# Fitting a minibinder to an NADPH-dependent FMN reductase

Let's begin with a tryptophan. It sits on a helix of our target, an NADPH-dependent FMN reductase from bacteria, with a phenylalanine and an isoleucine for neighbors. Elsewhere in the site are a glycine-rich loop and two arginines. Our binder has 63 residues. Every structure and binding effect we discuss is computed, and none is measured.

Here is the target: MTTPRIAIIISSTRQARLGEKVAQWVLEHAATRTDLAFELVDLREVNLPFFDEVASNAWVPSTNETAQQWQKTVGSFDGYIFITAEYNHSITAALKNALDYASPEWNKKPAAAVGYGGVGGARAVEHLRGIAVELQMAPTRTAVHIGGTDFIGIWQQGVALNDLPHLLPTLNTLFDELSWWAKALKTAREQA

And here is the starting binder: STAVEIVLEVLAKYDAASPDDQEKIGDLLENFFEANGDANLEEDERARAQAQELLAGVEEVLS

The binder's first helix lays Val7, Leu8 and Leu11 against target Ile152 and Gly148. Its second helix runs from target Arg123, past Gly118 and Val119, to that tryptophan, Trp155. A binder loop then meets target Gln156. We compare each candidate with the template, the best design so far, and mutations carry forward only when I say so.

## The two helices

Our first candidate combines Leu11Arg and Glu30Lys. Leu11 rests on target Gly148, while Glu30, on the second helix, hydrogen-bonds to the backbone of target Gly118 and Val119. Probably, the prediction says, the pair leaves the binder holding less tightly. No reliable bound arrangement emerges, and we cannot separate the effects of the two positive charges.

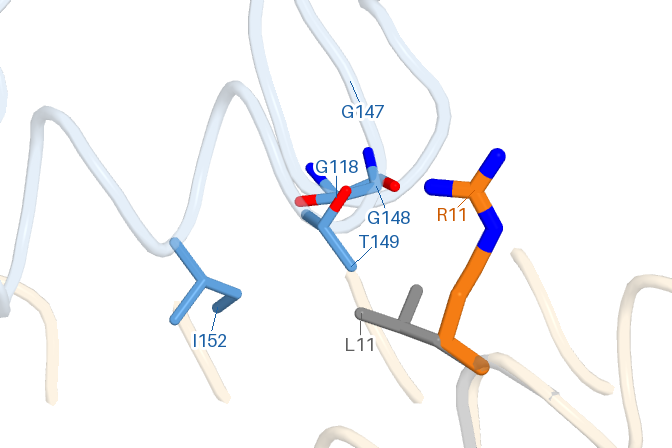
Leu11Arg, overlaid on the template's pose near target Gly148 and Ile152, with the old side chain gray, the new one orange and target residues blue. Each close-up shows one of several predicted models, with close polar atoms joined by dashes; the text counts only contacts that most of the models share.

Now take Glu23Asp, on the second helix. The glutamate hydrogen-bonds to target His89 and forms a salt bridge with Arg123. With the template as the baseline, predicted affinity stays about level, and we keep the template. Aspartate loses the hydrogen bond but retains the salt bridge, suggesting that charge matters more here than reach.

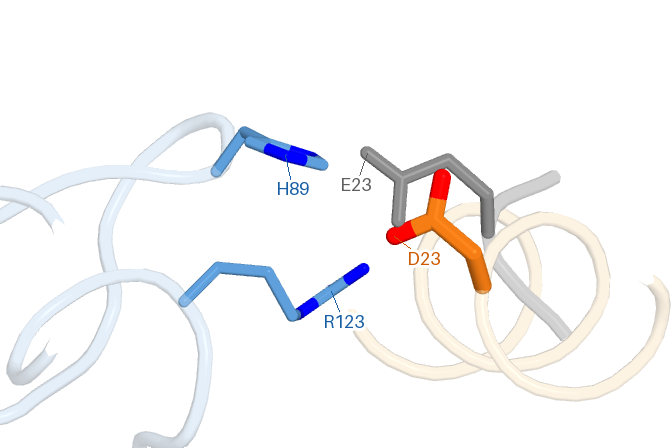
Glu23Asp beside target His89 and Arg123.

Farther along that helix comes Phe33Ile. The ring touches target Gly118, Phe151, Ile152 and Trp155. Here's the takeaway: predicted binding improves greatly, and this becomes our template. Isoleucine keeps the Phe151 and Trp155 contacts, and binder Leu29 now reaches target Gly118. Perhaps the smaller hydrophobic side chain lets the helix settle more comfortably.

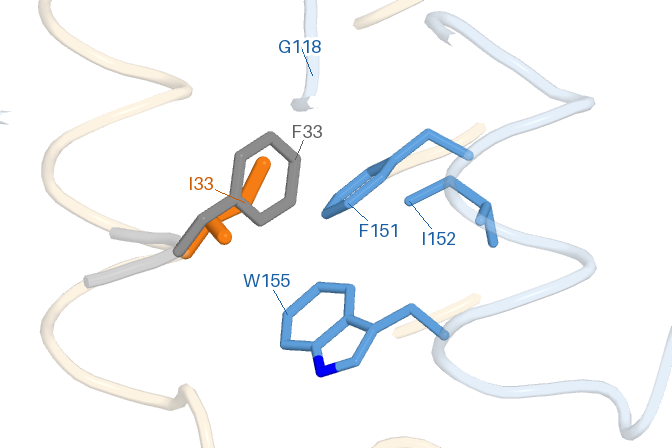
Phe33Ile among target Gly118, Phe151, Ile152 and Trp155.

On the first helix, Leu8Glu replaces a leucine lying against target Ile152. Against the target, this variant is predicted to perform far worse than the template. It cannot be placed with confidence, but a carboxylate would plausibly pay dearly for shedding water beside an isoleucine.

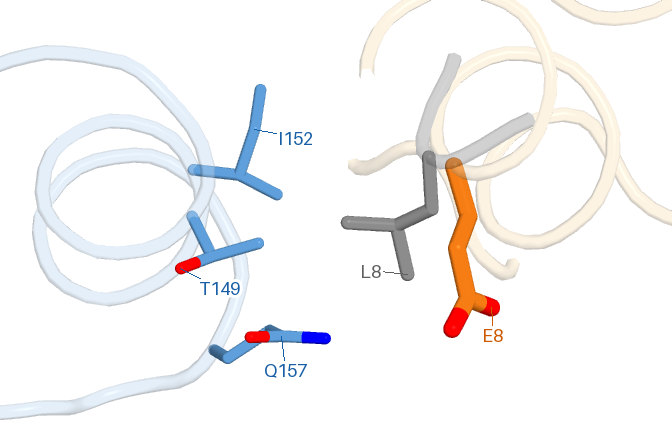
Leu8Glu, overlaid on the template's pose near target Thr149, Ile152 and Gln157.

One turn along, Leu11Asn changes a residue that now contacts both Gly148 and Ile152 of the target. With this mutation, computed affinity falls sharply. Asparagine only grazes that surface, although binder Glu30 gains a contact with target Gly117. The likely cost is lost hydrophobic packing.

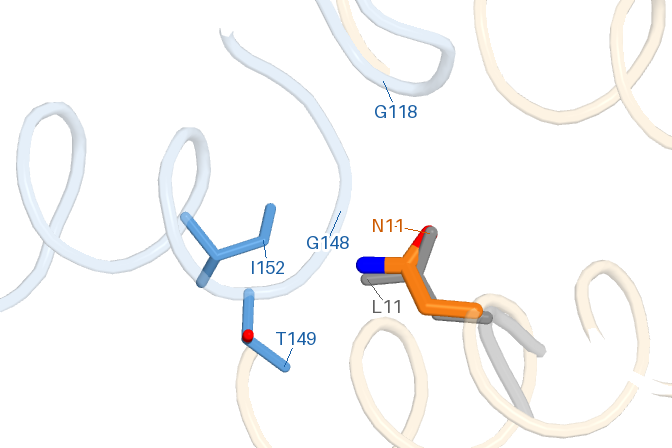
Leu11Asn facing target Gly118, Gly148, Thr149 and Ile152.

## The binder loop and the first helix

Consider Val4Ile with Ala39Leu. Val4, on the first helix, brushes target Ile152 and Gln157, and Ala39, in the loop, makes a backbone hydrogen bond to target Gln156. The expected effect on affinity is detrimental. Ile4 still makes only glancing contact and Leu39 keeps the bond, but binder Leu8 comes off target Ile152. That loss may matter, though we can't assign it to either mutation.

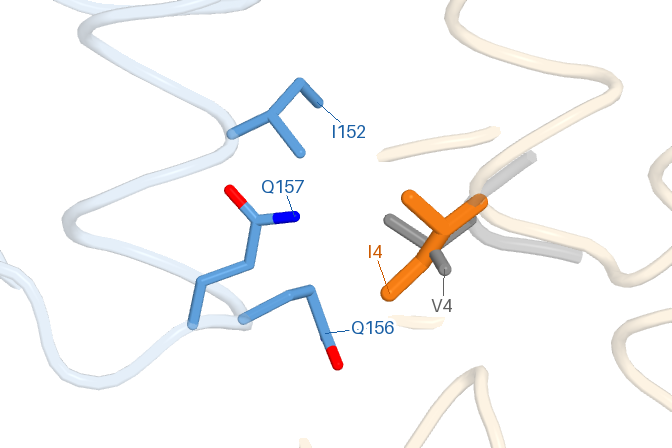
Val4Ile near target Ile152, Gln156 and Gln157.

Next are Leu11Phe and Leu41Met. Leu11 covers target Gly148 and Ile152; Leu41, in the loop, leans on target Trp155 and Gln156 and makes a backbone hydrogen bond to the latter. This pair probably leaves the binder much less tightly bound, going by the prediction. Met41 preserves its contacts and Phe11 adds target Gly118, yet binder Leu8 and Leu29 both lose their packing. The new shapes may be displacing their neighbors.

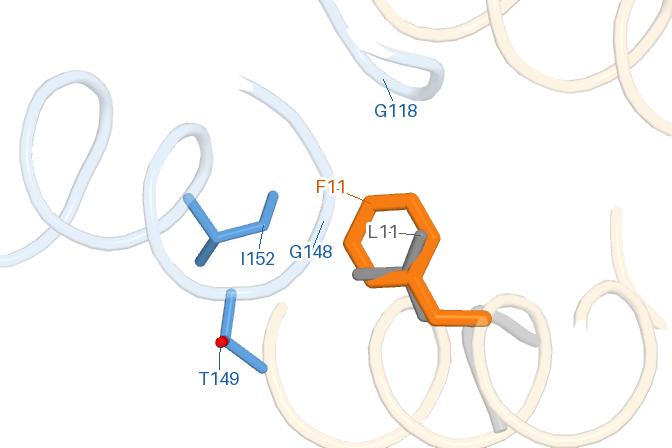
Leu11Phe, from the paired candidate, with target Gly118, Gly148 and Ile152.

Leu41Gly removes that same loop side chain from target Trp155 and Gln156. Relative to the template, it lowers predicted affinity steeply. Glycine makes no lasting contact, and binder Ala39 loses its hydrogen bond, although binder Asn36 now touches Trp155. I infer that the leucine both supplies packing and steadies the loop.

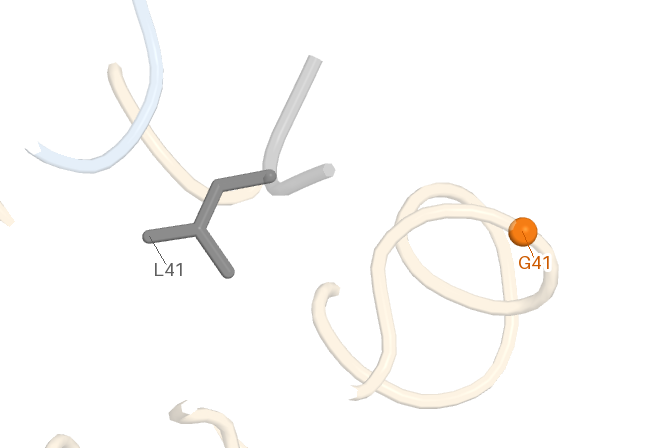
Leu41Gly, with the old binder overlaid on the new pose and no target residue near enough to draw.

## Around the target's glycine-rich loop

Leu29Arg changes the second-helix leucine that sits against target Gly118. The takeaway here is that predicted binding deteriorates badly. There is no dependable pose to inspect, but a long, charged side chain seems a poor match for close packing against glycine.

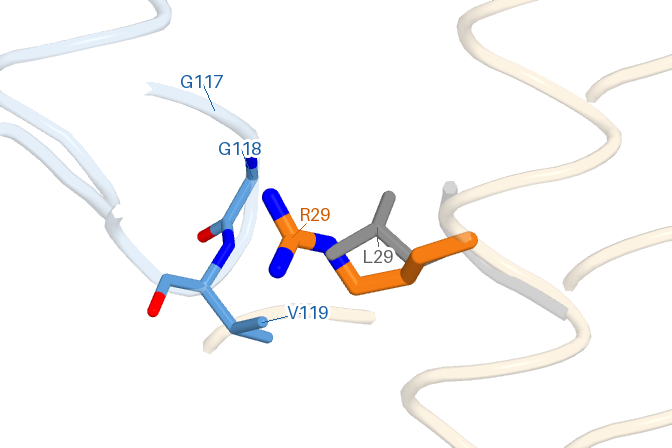
Leu29Arg, overlaid on the template's pose beside target Gly117, Gly118 and Val119.

What about Leu11Phe alone, replacing the leucine on target Gly148 and Ile152? In the modelling, this variant performs worse against the target than the template does. The ring again adds target Gly118, and binder Leu8 again loses Ile152. So an aromatic ring here appears too bulky for its neighbor to stay seated.

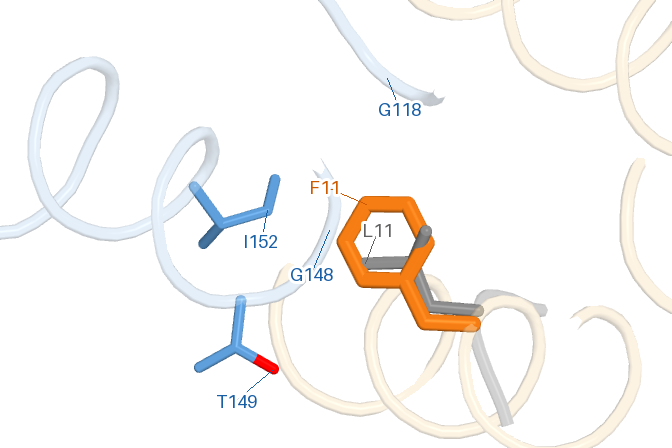
Leu11Phe alone, with target Gly118, Gly148, Thr149 and Ile152.

## The target's arginines

Gly26Glu adds a side chain where the second helix makes a backbone hydrogen bond to target Arg123. With it, predicted affinity falls. Glu26 contacts target Val119 and forms a salt bridge with Arg123, but it also approaches the negative charge of target Glu86. Meanwhile, binder Glu23 loses its hold on His89 and Arg123. We seem to trade one salt bridge for another while adding repulsion.

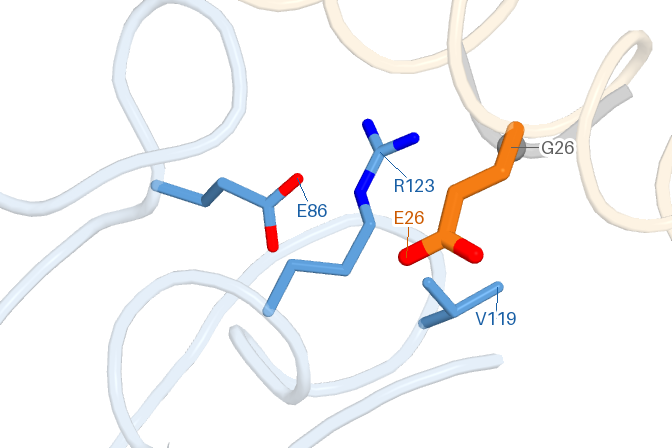
Gly26Glu among target Glu86, Val119 and Arg123.

Now pair Glu23Asp with Gly37Glu. Glu23 engages target His89 and Arg123, and Gly37, in the loop, makes a backbone hydrogen bond to target Trp155. The predicted effect on affinity is beneficial, and both mutations join the template. Asp23 gives up His89 but holds Arg123 through a salt bridge and a backbone hydrogen bond. Glu37 keeps the Trp155 bond and adds a salt bridge to target Arg14. Since Glu23Asp alone is about neutral on the starting design, that new bridge is the likelier contributor.

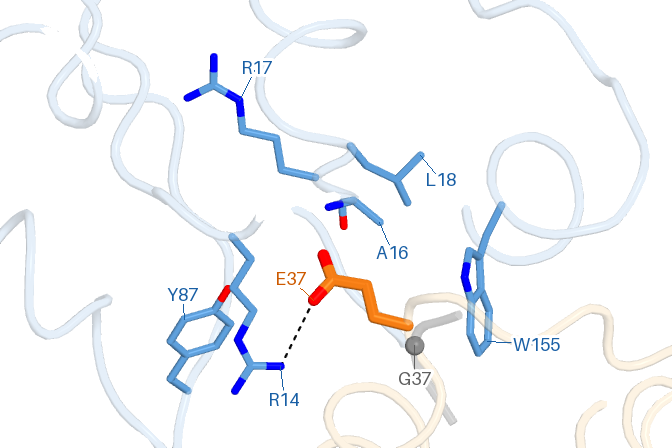
Gly37Glu with target residues including Arg14, Tyr87 and Trp155.

## The middle of the second helix

Our next candidate carries Glu30His and Asp38Val. Glu30 lies along target Gly117, Gly118 and Val119, bonding to the backbone of the latter two, with target Glu86 nearby. Asp38, in the loop, skims target Ala16. Together, the mutations probably leave the binder far more loosely bound, as computed. His30 turns to target Glu86, Tyr87 and Asn88, Val38 finds no stable partner, and binder Asp23 loses its backbone bond. Leaving the glycine-rich loop may be the cost, though neither mutation is isolated.

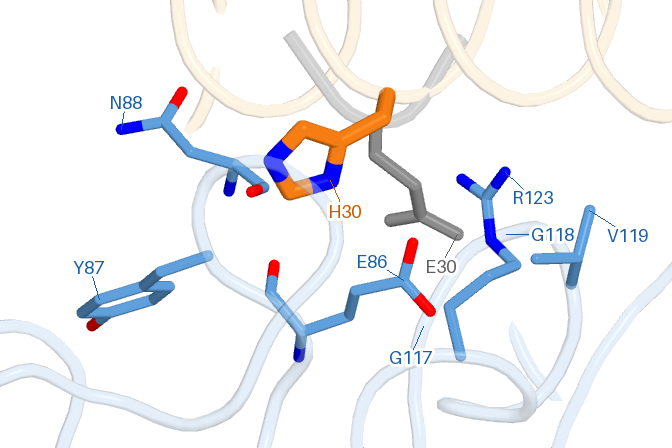
Glu30His with target Glu86, Tyr87, Asn88, Gly118 and Val119.

Glu30Tyr and Asn31Asp change that same glutamate and its neighbor, which only just reaches target Asn88. Taking the template as baseline, they lower expected affinity a great deal. Tyr30 lies against target Glu86, Tyr87 and Asn88, Asp31 has no consistent contact, and binder Asp23 gains a hydrogen bond to target His89. Again the bonds to the glycine-rich loop vanish, a plausible but unproven cause.

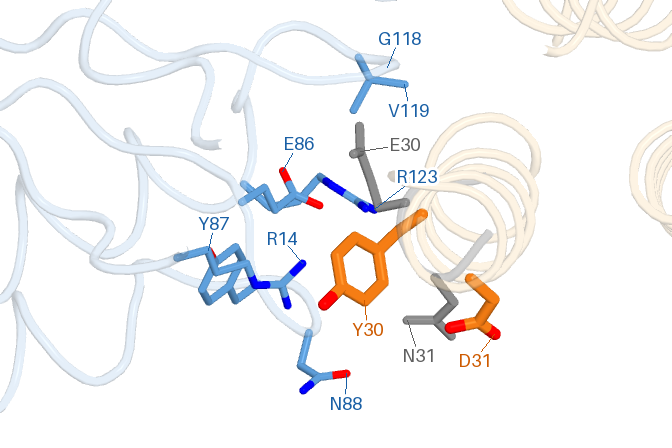
Glu30Tyr and Asn31Asp near target Glu86, Tyr87, Asn88 and Gly118.

## Between target Ile152 and Gly118

Take Val4Leu with Leu11Ile. Val4 lightly touches target Ile152, Gln156 and Gln157, while Leu11 sits on Gly148 and Ile152. The takeaway for this pair: predicted binding improves, and both enter the template. Leu4 now packs against target Gln156, and Ile11 keeps the leucine's partners. Extra reach at position 4 could explain it, but so could a better fit at 11.

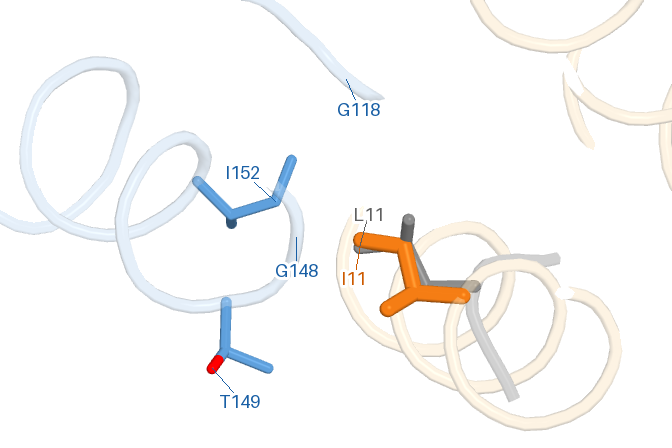
Leu11Ile facing target Gly118, Gly148, Thr149 and Ile152.

Then we have Ile11Met with Glu30Gln, changing the residues on target Gly148 and Ile152 and on the glycine-rich loop, respectively. Against the target, this variant is expected to perform worse than the template. Met11 keeps its partners, while Gln30 bonds to the backbone of target Glu86 and Gly118 and loses Val119. Binder Val7 comes off target Ile152, although binder Glu34 and Asp38 gain contacts. A small shift of the whole binder may be responsible, and either mutation could cause it.

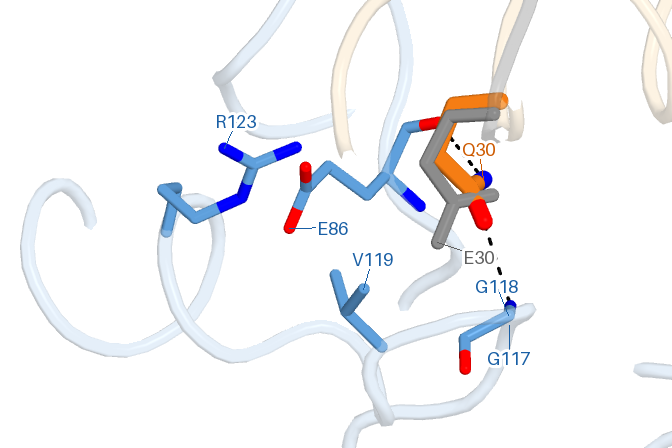
Glu30Gln with target Glu86, Gly117, Gly118, Val119 and Arg123.

## The whole interface

The best design overall carries Val4Leu, Leu11Ile, Glu23Asp, Phe33Ile and Gly37Glu. It is predicted to bind far better than the start, with a confidently modelled interface.

Here is its sequence: STALEIVLEVIAKYDAASPDDQDKIGDLLENFIEANEDANLEEDERARAQAQELLAGVEEVLS

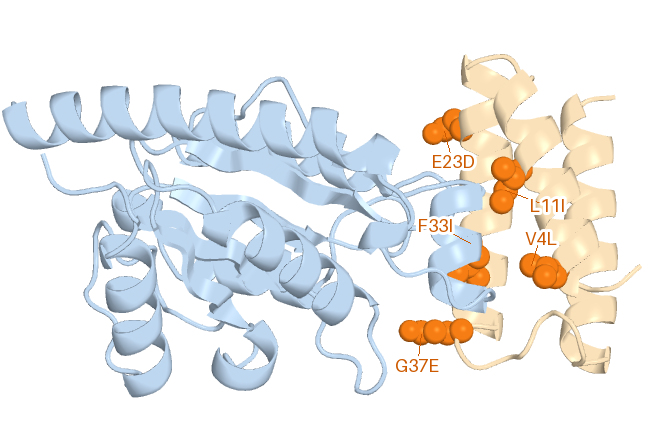
The final complex, with the target pale blue, the binder pale orange and side chains that differ from the start as orange spheres.

So what does this target want? The predictions favor aliphatic side chains at binder positions 4, 7, 8 and 11, along target Gly148, Ile152 and Gln156. They favor binder Leu29 on target Gly118, Ile33 against Phe151 and Trp155, and Leu41 holding the loop beside Trp155 and Gln156.

Around that packing, they favor acids at binder positions 23 and 27 for target Arg123, and at 34 and 37 for target Arg14. Binder Glu30 appears to suit the backbone of the glycine-rich loop, though it is only ever replaced alongside another mutation. And they steer us away from charge at binder positions 8 and 29, a polar or aromatic residue at 11, glutamate in place of Gly26, and removing the side chain at 41.